# Substitutions in a minibinder against an XRE family transcriptional regulator

The target was an XRE family transcriptional regulator: MDTQTLAKDSLAKRIAGEIVLSDESGKIIQKWRNIFKIPQRRLADEMKIMPSVISDYENGRRKSPGVKIVKRMVQAMISLDEKTGGKVIQEFSVLPTQAVLSDAILDMKEFETPIETKDFAKIIEAPIVVREDLTKKRIYGYTVVDSLKAITDLSSTDMVKLYGLTSERALIFVKSHTGRSSMIALKVTNLRPGLVVLQGSEKIDDLAKRIAELEGIPIAITKIKNIEDLIKTLKKNF

The starting binder was: MSEYFRRKLERLRKDLYMKMELLRELQESLEKAKKKDDDSEENKEFIKELEADIKFVKAFMVATKYMIYQVKEEARRQ

Predicted structure:
């Protein structure tokens, strides 16, 4: 999931949560529609419903929109923003430092349903070589990280951004020599991902192996040598 | 001092000690690598990576020390 996709997912969940948790959901729907600067008619058209339905929810004539309606409203608002340049999505993405973040993070994805580490590893041709007993751990996404840029460019506060929405994910370190720097970074930042994948490595540093063993972090080494091919494989399958 | 602050300080001090041990190990590895009569590009790159790792660990140690200071100051105000 790239930086834009992360911002969309975070914004979508923020809007949905506000609607669901509010005693006056119609007011929240109207608030966000106005923030996106979307007329009722245009929102209704995107959802393929009559404008009167939007008006009824906003004014309280229809109570308690169901989960399917909330999902469709949120997806429609975000889709319409994208079509007009993504201004609200971009403003919301200020929380991650987008320019700096995009230099170190090459790809990022959140899964709707979890995947076992052994299945994920198989798809990217990455046999698990440390803590092989943890092949059934479940992960909810992945982050592809440039190893050198992560160490040199990300501050301590930026390192937590590798996790996106959950620490139960695969962290894929490209251009990794032996995994030492990657595992040191995880150890000192107290990050415990569900899986570490090294790209560009032929062997694992003894310290990296020790950290992984002690922290319960499986390490896999992908056989895919070309970073662009690795990302294509990830995008094709996830 | 309240139990809340005492436990928080305990966790931070443990974290600092872990970083100190890691730093010592990296420094020993760096010293060994510099004493080898090995001017290969592989050894030069290994030294560079160790120096970057040491710098990274030191930065996080400074942050932890500052957090310990802040917690002590907050506890003193109670």
């Amino acid at each position: 999931m790239d930086t834009q996709t992360l911002a969309k997912d975070s914004l979508a969940k923020r809007i949905a949560g506000e609607i669901v948790l509010s005693d006056e959901s119609g007011k929240i729907i109207q608030k966000w529609r106005n923030i996106f600067k979307i007329p009722q008619r245009r929102l209704a058209d995107e959802m393929k419903i009559m404008p009167s339905v939007i008006s009824d929810y906003e004014n309280g004539r229809r109570k308690s929109p169901g989960v399917k309606i909330v999902k469709r409203m949120v997806q429609a608002m975000i889709s319409l923003d994208e079509k007009t340049g993504g201004k609200v999505i971009q403003e919301f993405s200020v929380l991650p430092t987008q320019a700096v973040l995009s230099d170190a993070i090459l790809d990022m994805k959140e899964f709707e349903t979890p995947i076992e580490t052994k299945d994920f590893a198989k798809i990217i041709e990455a046999p698990i070589v440390v803590r092989e007993d943890l092949t059934k751990k479940r992960i909810y996404g992945y982050t592809v990280v440039d190893s050198l840029k992560a160490i040199t460019d990300l501050s301590s506060t930026d390192m937590v951004k590798l996790y996106g929405l959950t620490s139960e994910r695969a962290l894929i370190f490209v251009k990794s020599h032996t995994g030492r720097s990657s595992m040191i970074a995880l150890k000192v930042t107290n990050l415990r991902p569900g899986l570490v994948v090294l790209q560009g490595s032929e062997k694992i540093d003894d310290l990296a192996k020790r950290i992984a063993e002690l922290e319960g972090i499986p390490i896999a080494i992908t056989k895919i040598k070309n970073i662009e091919d690795l990302i294509k494989t990830l995008k094709k399958n996830f | 001092m309240s139990e809340y602050f005492r436990r928080k300080l305990e966790r931070l001090r443990k974290d600092l000690y872990m970083k100190m041990e890691l730093l010592r190990e990296l420094q020993e590895s760096l010293e060994k690598a510099k004493k080898k009569d090995d001017d290969s590009e592989e050894n030069k790159e290994f030294i560079k990576e160790l120096e970057a790792d040491i710098k990274f660990v030191k930065a996080f140690m400074v942050a932890t020390k500052y957090m310990i200071y802040q917690v002590k100051e907050e506890a003193r105000r109670q």

All structures and binding outcomes here are computed predictions, with no affinity measurements behind them.

## 1. F56M+A59S

F56M+A59S was predicted to improve binding and became the parent sequence. On the binder's second helix, Phe56 had rested against target Ile151, Ala185 and Val188. Met56 exchanged Val188 for Ile184 as the binder repositioned. A flexible chain may suit this nonpolar patch, although Ser59, which like the alanine made no lasting contact, cannot be denied a share of the credit.

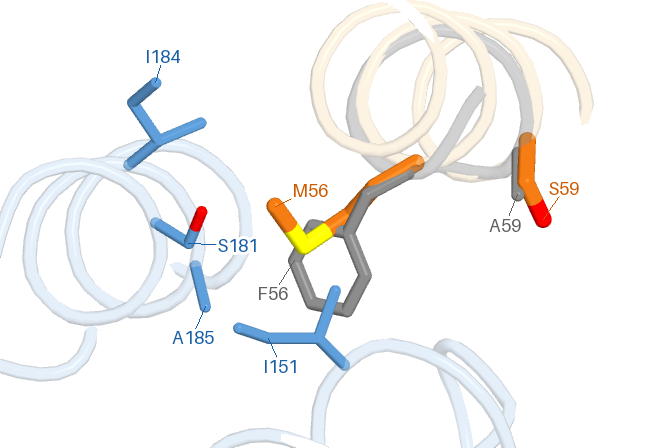
F56M+A59S near target Ile151, Ser181, Ile184 and Ala185, with the old binder overlaid on the new pose, old side chains gray, new ones orange and target residues blue. Throughout, dashed lines are the polar contacts of just the one model drawn; the description keeps to bonds found in a majority of the models.

## 2. E25S+E45D

E25S+E45D was predicted to impair binding and was dropped. Serine, short and uncharged, gave up the salt bridge from Glu25 on the binder's first helix to target Arg210, a plausible cost. Asp45 lost the glutamate's faint contact with target His177. The binder also moved, and its Asp15 no longer hydrogen-bonded to target Asn190.

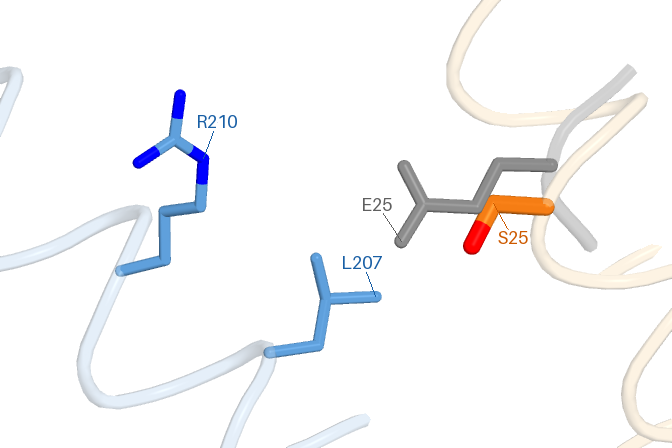
E25S with target Leu207 and Arg210.

## 3. R11E+A63V

R11E+A63V scored below the parent sequence and was discarded. Neither position held a persistent target contact before or after, so local contacts do not explain the result. The binder did settle differently, with its Met56 leaving target Ile151.

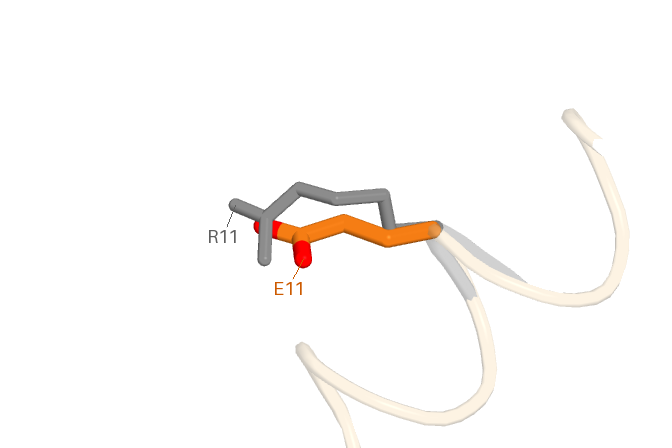
R11E, with the old binder overlaid on the new pose and no target residue near enough to draw.

## 4. E45R+L50V

With E45R+L50V the modelled interaction got stronger, and this mutant became the parent sequence. Binder Glu45 had only grazed target His177, whereas the longer Arg45 lay against it and formed a hydrogen bond. Val50 largely withdrew from target Arg180, and binder Met56 lost target Ile151. The arginine seemed the likelier source of the gain, but it was not tested alone.

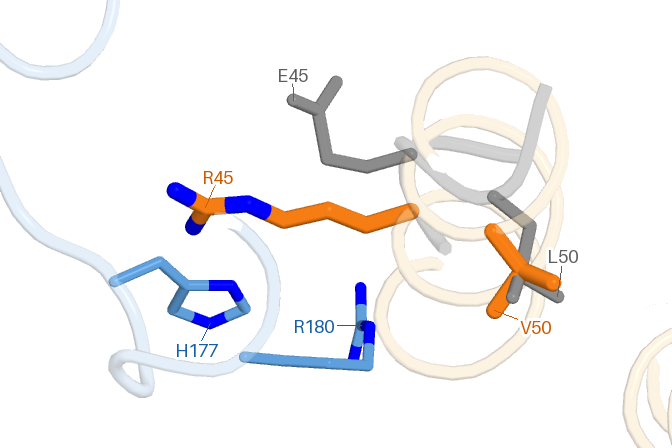
E45R+L50V with target His177 and Arg180.

## 5. L26M+E74A

L26M+E74A was predicted to bind far worse and was rejected. Met26 kept the leucine's contact with target Ile184, and Ala74 gave up only a marginal one with target Met1. Elsewhere, binder Arg11 lost a hydrogen bond to the target's Gly85 backbone, while binder Phe46 and Met56 left target Arg180 and Ser181, respectively. A new salt bridge from binder Glu42 to target Lys203 apparently did not compensate.

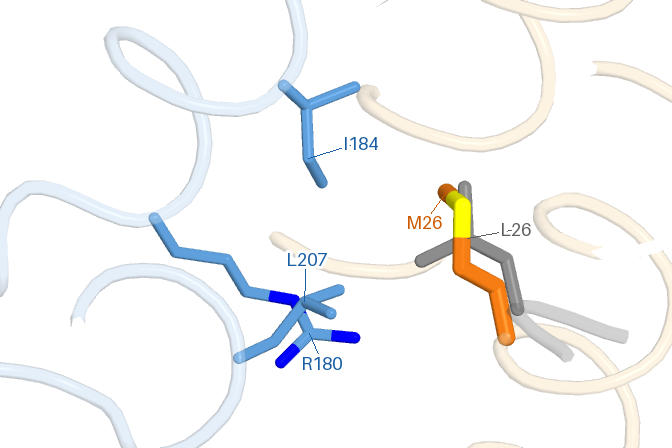
L26M with target Arg180, Ile184 and Leu207.

## 6. K19V+M56L

K19V+M56L was predicted to impair binding severely and was not kept. The complex could not be modelled reliably, so its new contacts were unknown. Binder Lys19 had lain along target Val188 and hydrogen-bonded to its backbone, a bond that valine's side chain cannot make. Replacing Met56 may also have disturbed packing at target Ser181, Ile184 and Ala185.

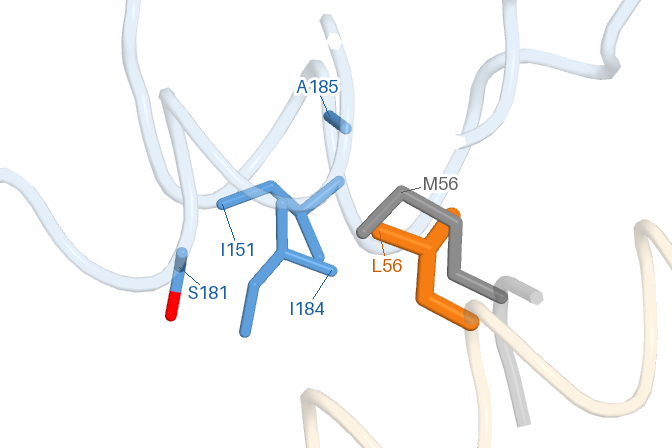
M56L with target Ile151, Ser181, Ile184 and Ala185.

## 7. M56L+F60Y

M56L+F60Y was predicted to be harmful, so the parent sequence stayed. The branched Leu56 kept target Ala185 but traded Ser181 and Ile184 for Val188. One turn along the binder helix, Tyr60 retained the phenylalanine's contacts with target Ser156, Val188 and Thr189 and added a hydrogen bond to the Ser156 backbone, but lost Met159. The added bond may not have repaid the altered packing.

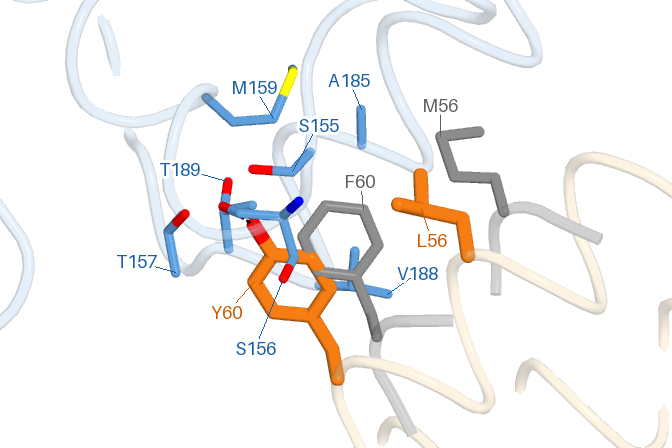
M56L+F60Y with target Ser156, Met159, Ala185, Val188, Thr189 and their neighbors.

## 8. F5Q+A63L

F5Q+A63L was predicted to be harmless but brought no gain and was left behind. Binder position 5 did not engage the target with either residue, and Leu63 lost the alanine's slight touch on target Ser156. Both sites seemed peripheral.

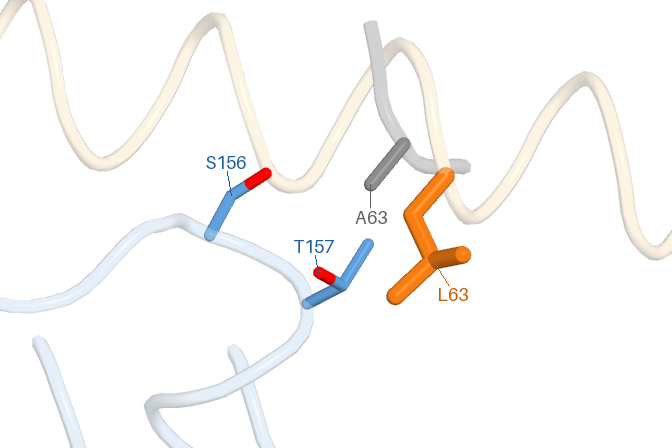
A63L with target Ser156 and Thr157.

## 9. F46Y+E74D

F46Y+E74D scored about level with the parent sequence and was not adopted. Tyr46 leaned on target Arg180 as phenylalanine had, consistent with either aromatic ring suiting an arginine. The shorter Asp74 lost the fleeting contact with target Met1. Binder Arg11 again lost its bond to target Gly85, this time with no evident penalty.

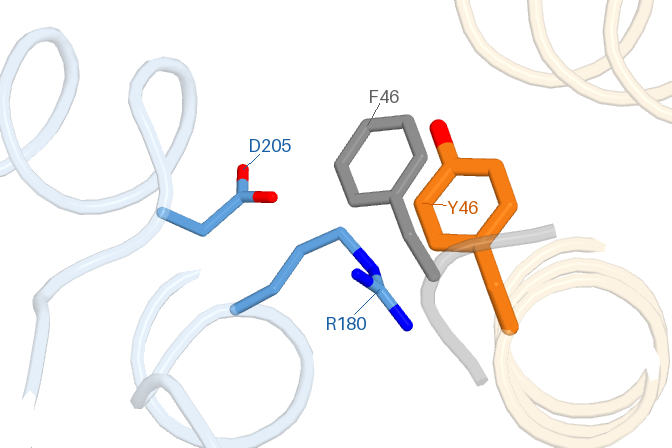
F46Y with target Arg180 and Asp205.

## 10. R45D+D53V

With R45D+D53V the modelled interaction got much weaker, and the mutant was discarded. Asp45 left target His177 and only brushed Leu148. Binder Asp53 had made a salt bridge to target Arg180 and a hydrogen bond to Ser181; valine offered only packing, against target Ile151, Ser181 and Ile184.

The binder shifted, and its Arg11, Asp15 and Lys19 lost their hydrogen bonds, though its Glu25 picked up target Arg180. Removing polar anchors from the second helix probably unsettled the first as well.

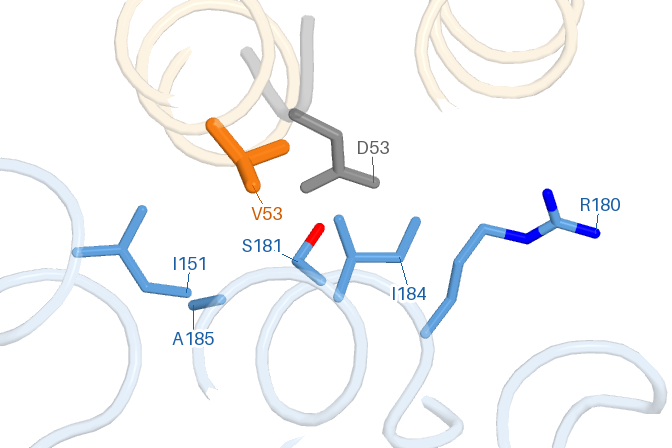
D53V with target Ile151, Arg180, Ser181, Ile184 and Ala185.

## 11. R11H+E25D

R11H+E25D was predicted to bind worse and was dropped. His11 lost the arginine's hydrogen bond to the target's Gly85 backbone and just skimmed Gln90. Asp25 preserved the salt bridge to target Arg210, so keeping that charge pair did not guarantee the outcome. The cost could not be assigned to either substitution.

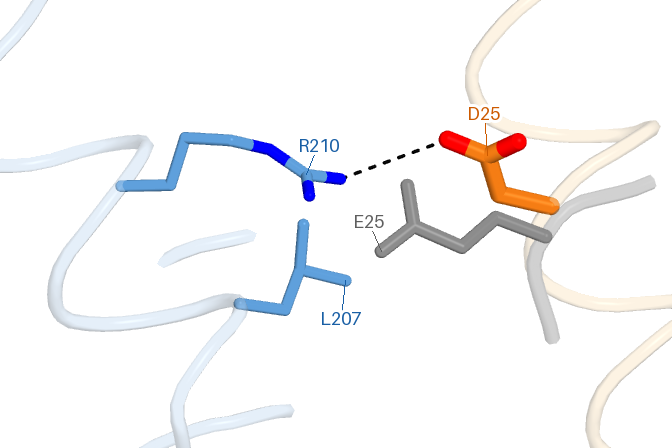
E25D with target Leu207 and Arg210.

## 12. D15E+R45H

D15E+R45H scored below the parent sequence and was set aside. Glu15 maintained the aspartate's hydrogen bond to target Asn190. His45 still lay against target His177 but no longer hydrogen-bonded to it, suggesting that arginine's reach was useful. Binder Arg11 also let go of target Gly85.

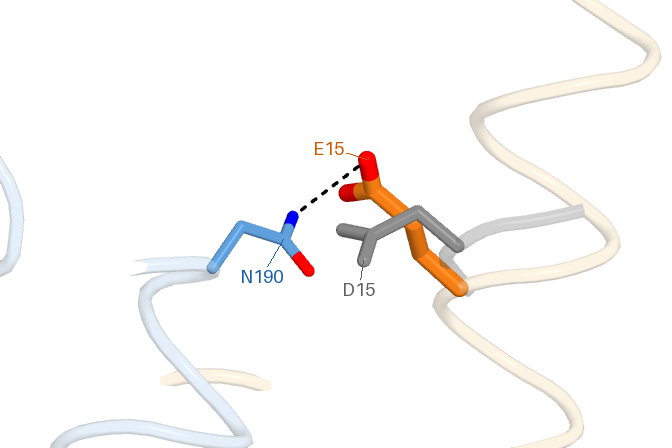
D15E with target Asn190.

## 13. R11F+K19R

R11F+K19R was predicted to impair binding sharply and was rejected. Arg19 reproduced the lysine's packing and backbone hydrogen bond at target Val188. Phe11 lost the bond to target Gly85 and only grazed Asn190, while binder Met56 left target Ser181. These modest changes did not explain so large a drop.

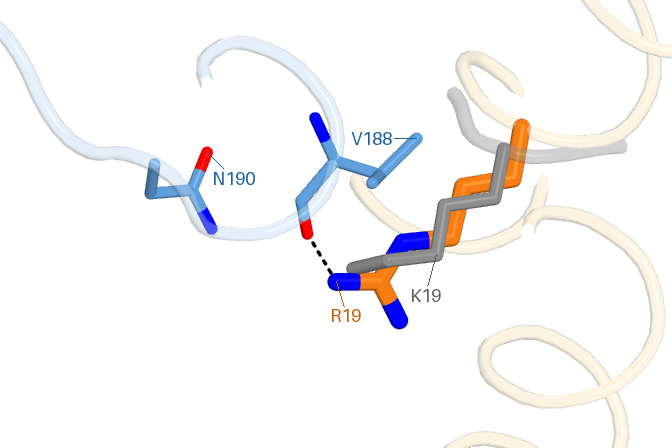
K19R with target Val188 and Asn190.

## 14. D53N+A63N

D53N+A63N left the modelled interaction about unchanged and was not carried forward. Asn53 replaced the salt bridge to target Arg180 with a hydrogen bond and kept the one to Ser181, which binder Glu49 now also bonded. Asn63 brushed target Thr157 instead of Ser156. Set beside the valine mutant, this suggested that hydrogen bonding at binder position 53 mattered more than charge.

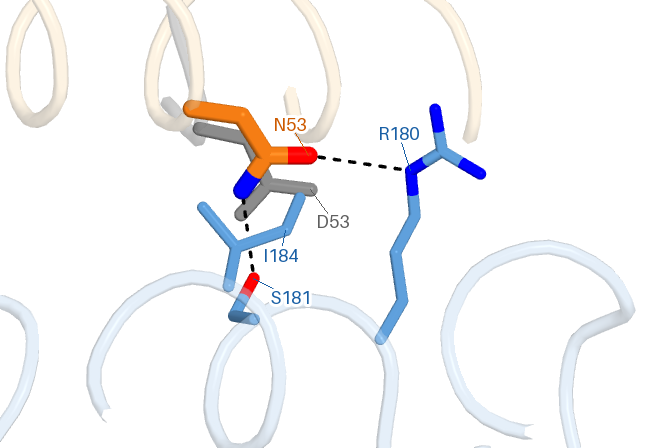
D53N with target Arg180, Ser181 and Ile184.

## 15. L26E+F60S

L26E+F60S was predicted to bind about as well as the parent sequence, which was retained. Glu26 stayed against target Ile184 and formed a salt bridge to Arg180, while binder Glu49 and Asp53 lost theirs. Ser60 gave up the ring's contacts with target Ser156, Met159 and Thr189, but stayed on Val188 and hydrogen-bonded to its backbone. New polar contacts may have offset the lost packing.

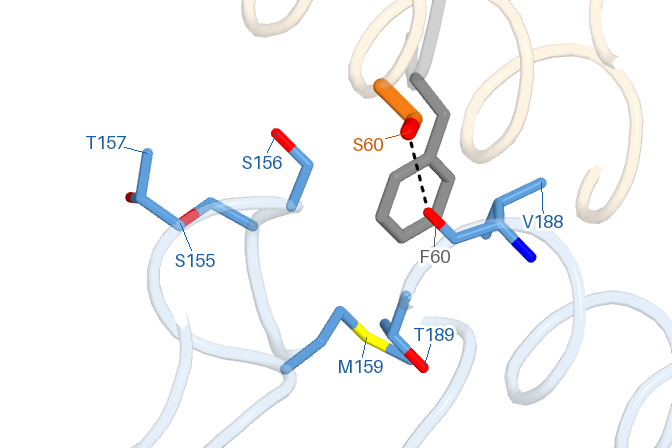
F60S with target Ser156, Met159, Val188, Thr189 and their neighbors.

## 16. R11L+L26N

R11L+L26N was predicted to be helpful and became the parent sequence. Asn26 exchanged the leucine's packing against target Ile184 for a hydrogen bond to Arg180, whose salt bridge with binder Glu49 disappeared. Leu11 made no lasting contact, so the bond to target Gly85 was dispensable here. An amide oxygen suits arginine's hydrogen-bond donors and may explain the gain, though neither substitution was isolated.

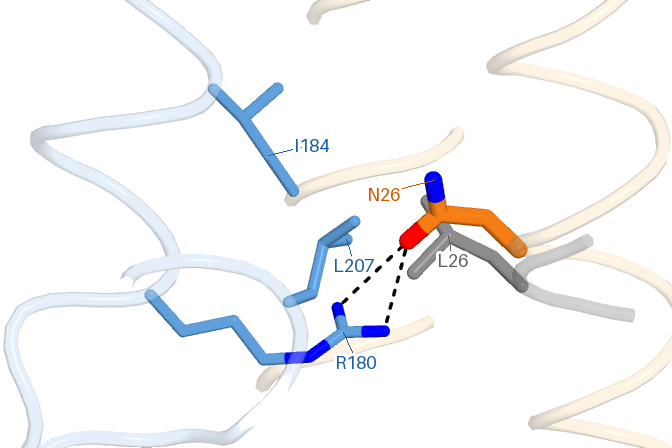
L26N with target Arg180, Ile184 and Leu207.

## 17. F46Y+K48R

F46Y+K48R was predicted to be neutral and was not kept. Tyr46 made only glancing contact with target Arg180 and Asp205, where phenylalanine had rested on Arg180. Binder position 48 stayed clear of the target with either residue. Once again, adding the hydroxyl brought no apparent benefit.

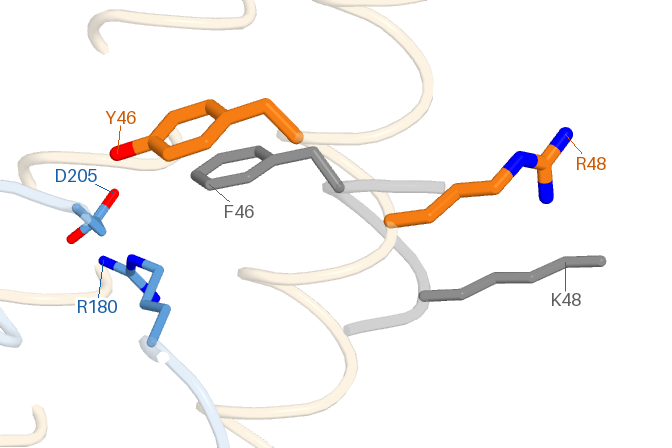
F46Y+K48R with target Arg180 and Asp205.

## What the predictions favor

The best design, mutant 16, carried R11L+L26N+E45R+L50V+F56M+A59S and was predicted to bind far better than the starting binder, with a confidently modelled interface.

Its sequence was: MSEYFRRKLELLRKDLYMKMELLRENQESLEKAKKKDDDSEENKRFIKEVEADIKMVKSFMVATKYMIYQVKEEARRQ

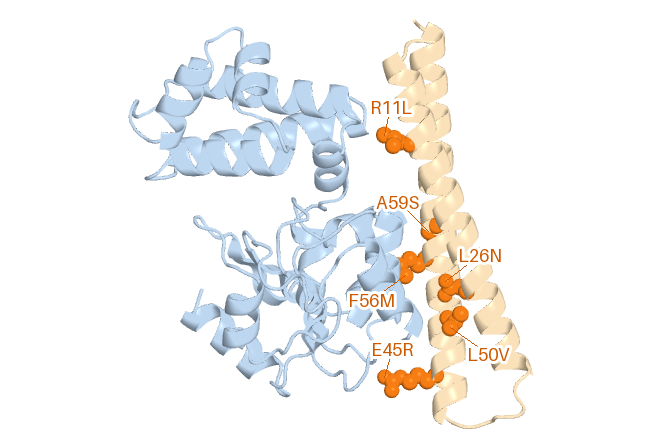
The whole final complex, with the target pale blue, the binder pale orange and side chains that differ from the start as orange spheres.

The predictions favor polar partners around target His177, Arg180 and Ser181: binder Arg45 for the histidine, Asn26 for the arginine, and Asp53 or Asn53 bonding to both arginine and serine. An aromatic ring at binder position 46 can also lie against Arg180.

Beside that cluster, they favor flexible Met56 on target Ile184 and Ala185. Binder Phe60 covers target Ser156, Met159, Val188 and Thr189, although serine was tolerated there alongside Glu26. On the binder's first helix, they favor keeping Asp15 for target Asn190, Lys19 for the Val188 backbone and Glu25 for Arg210, with Met18 and Leu22 against Lys187.

They argue against valine at binder position 53, leucine at 56, shorter side chains at 25 or 45, and replacing Lys19. Because every mutant paired its substitutions, these preferences remain inferences from combinations.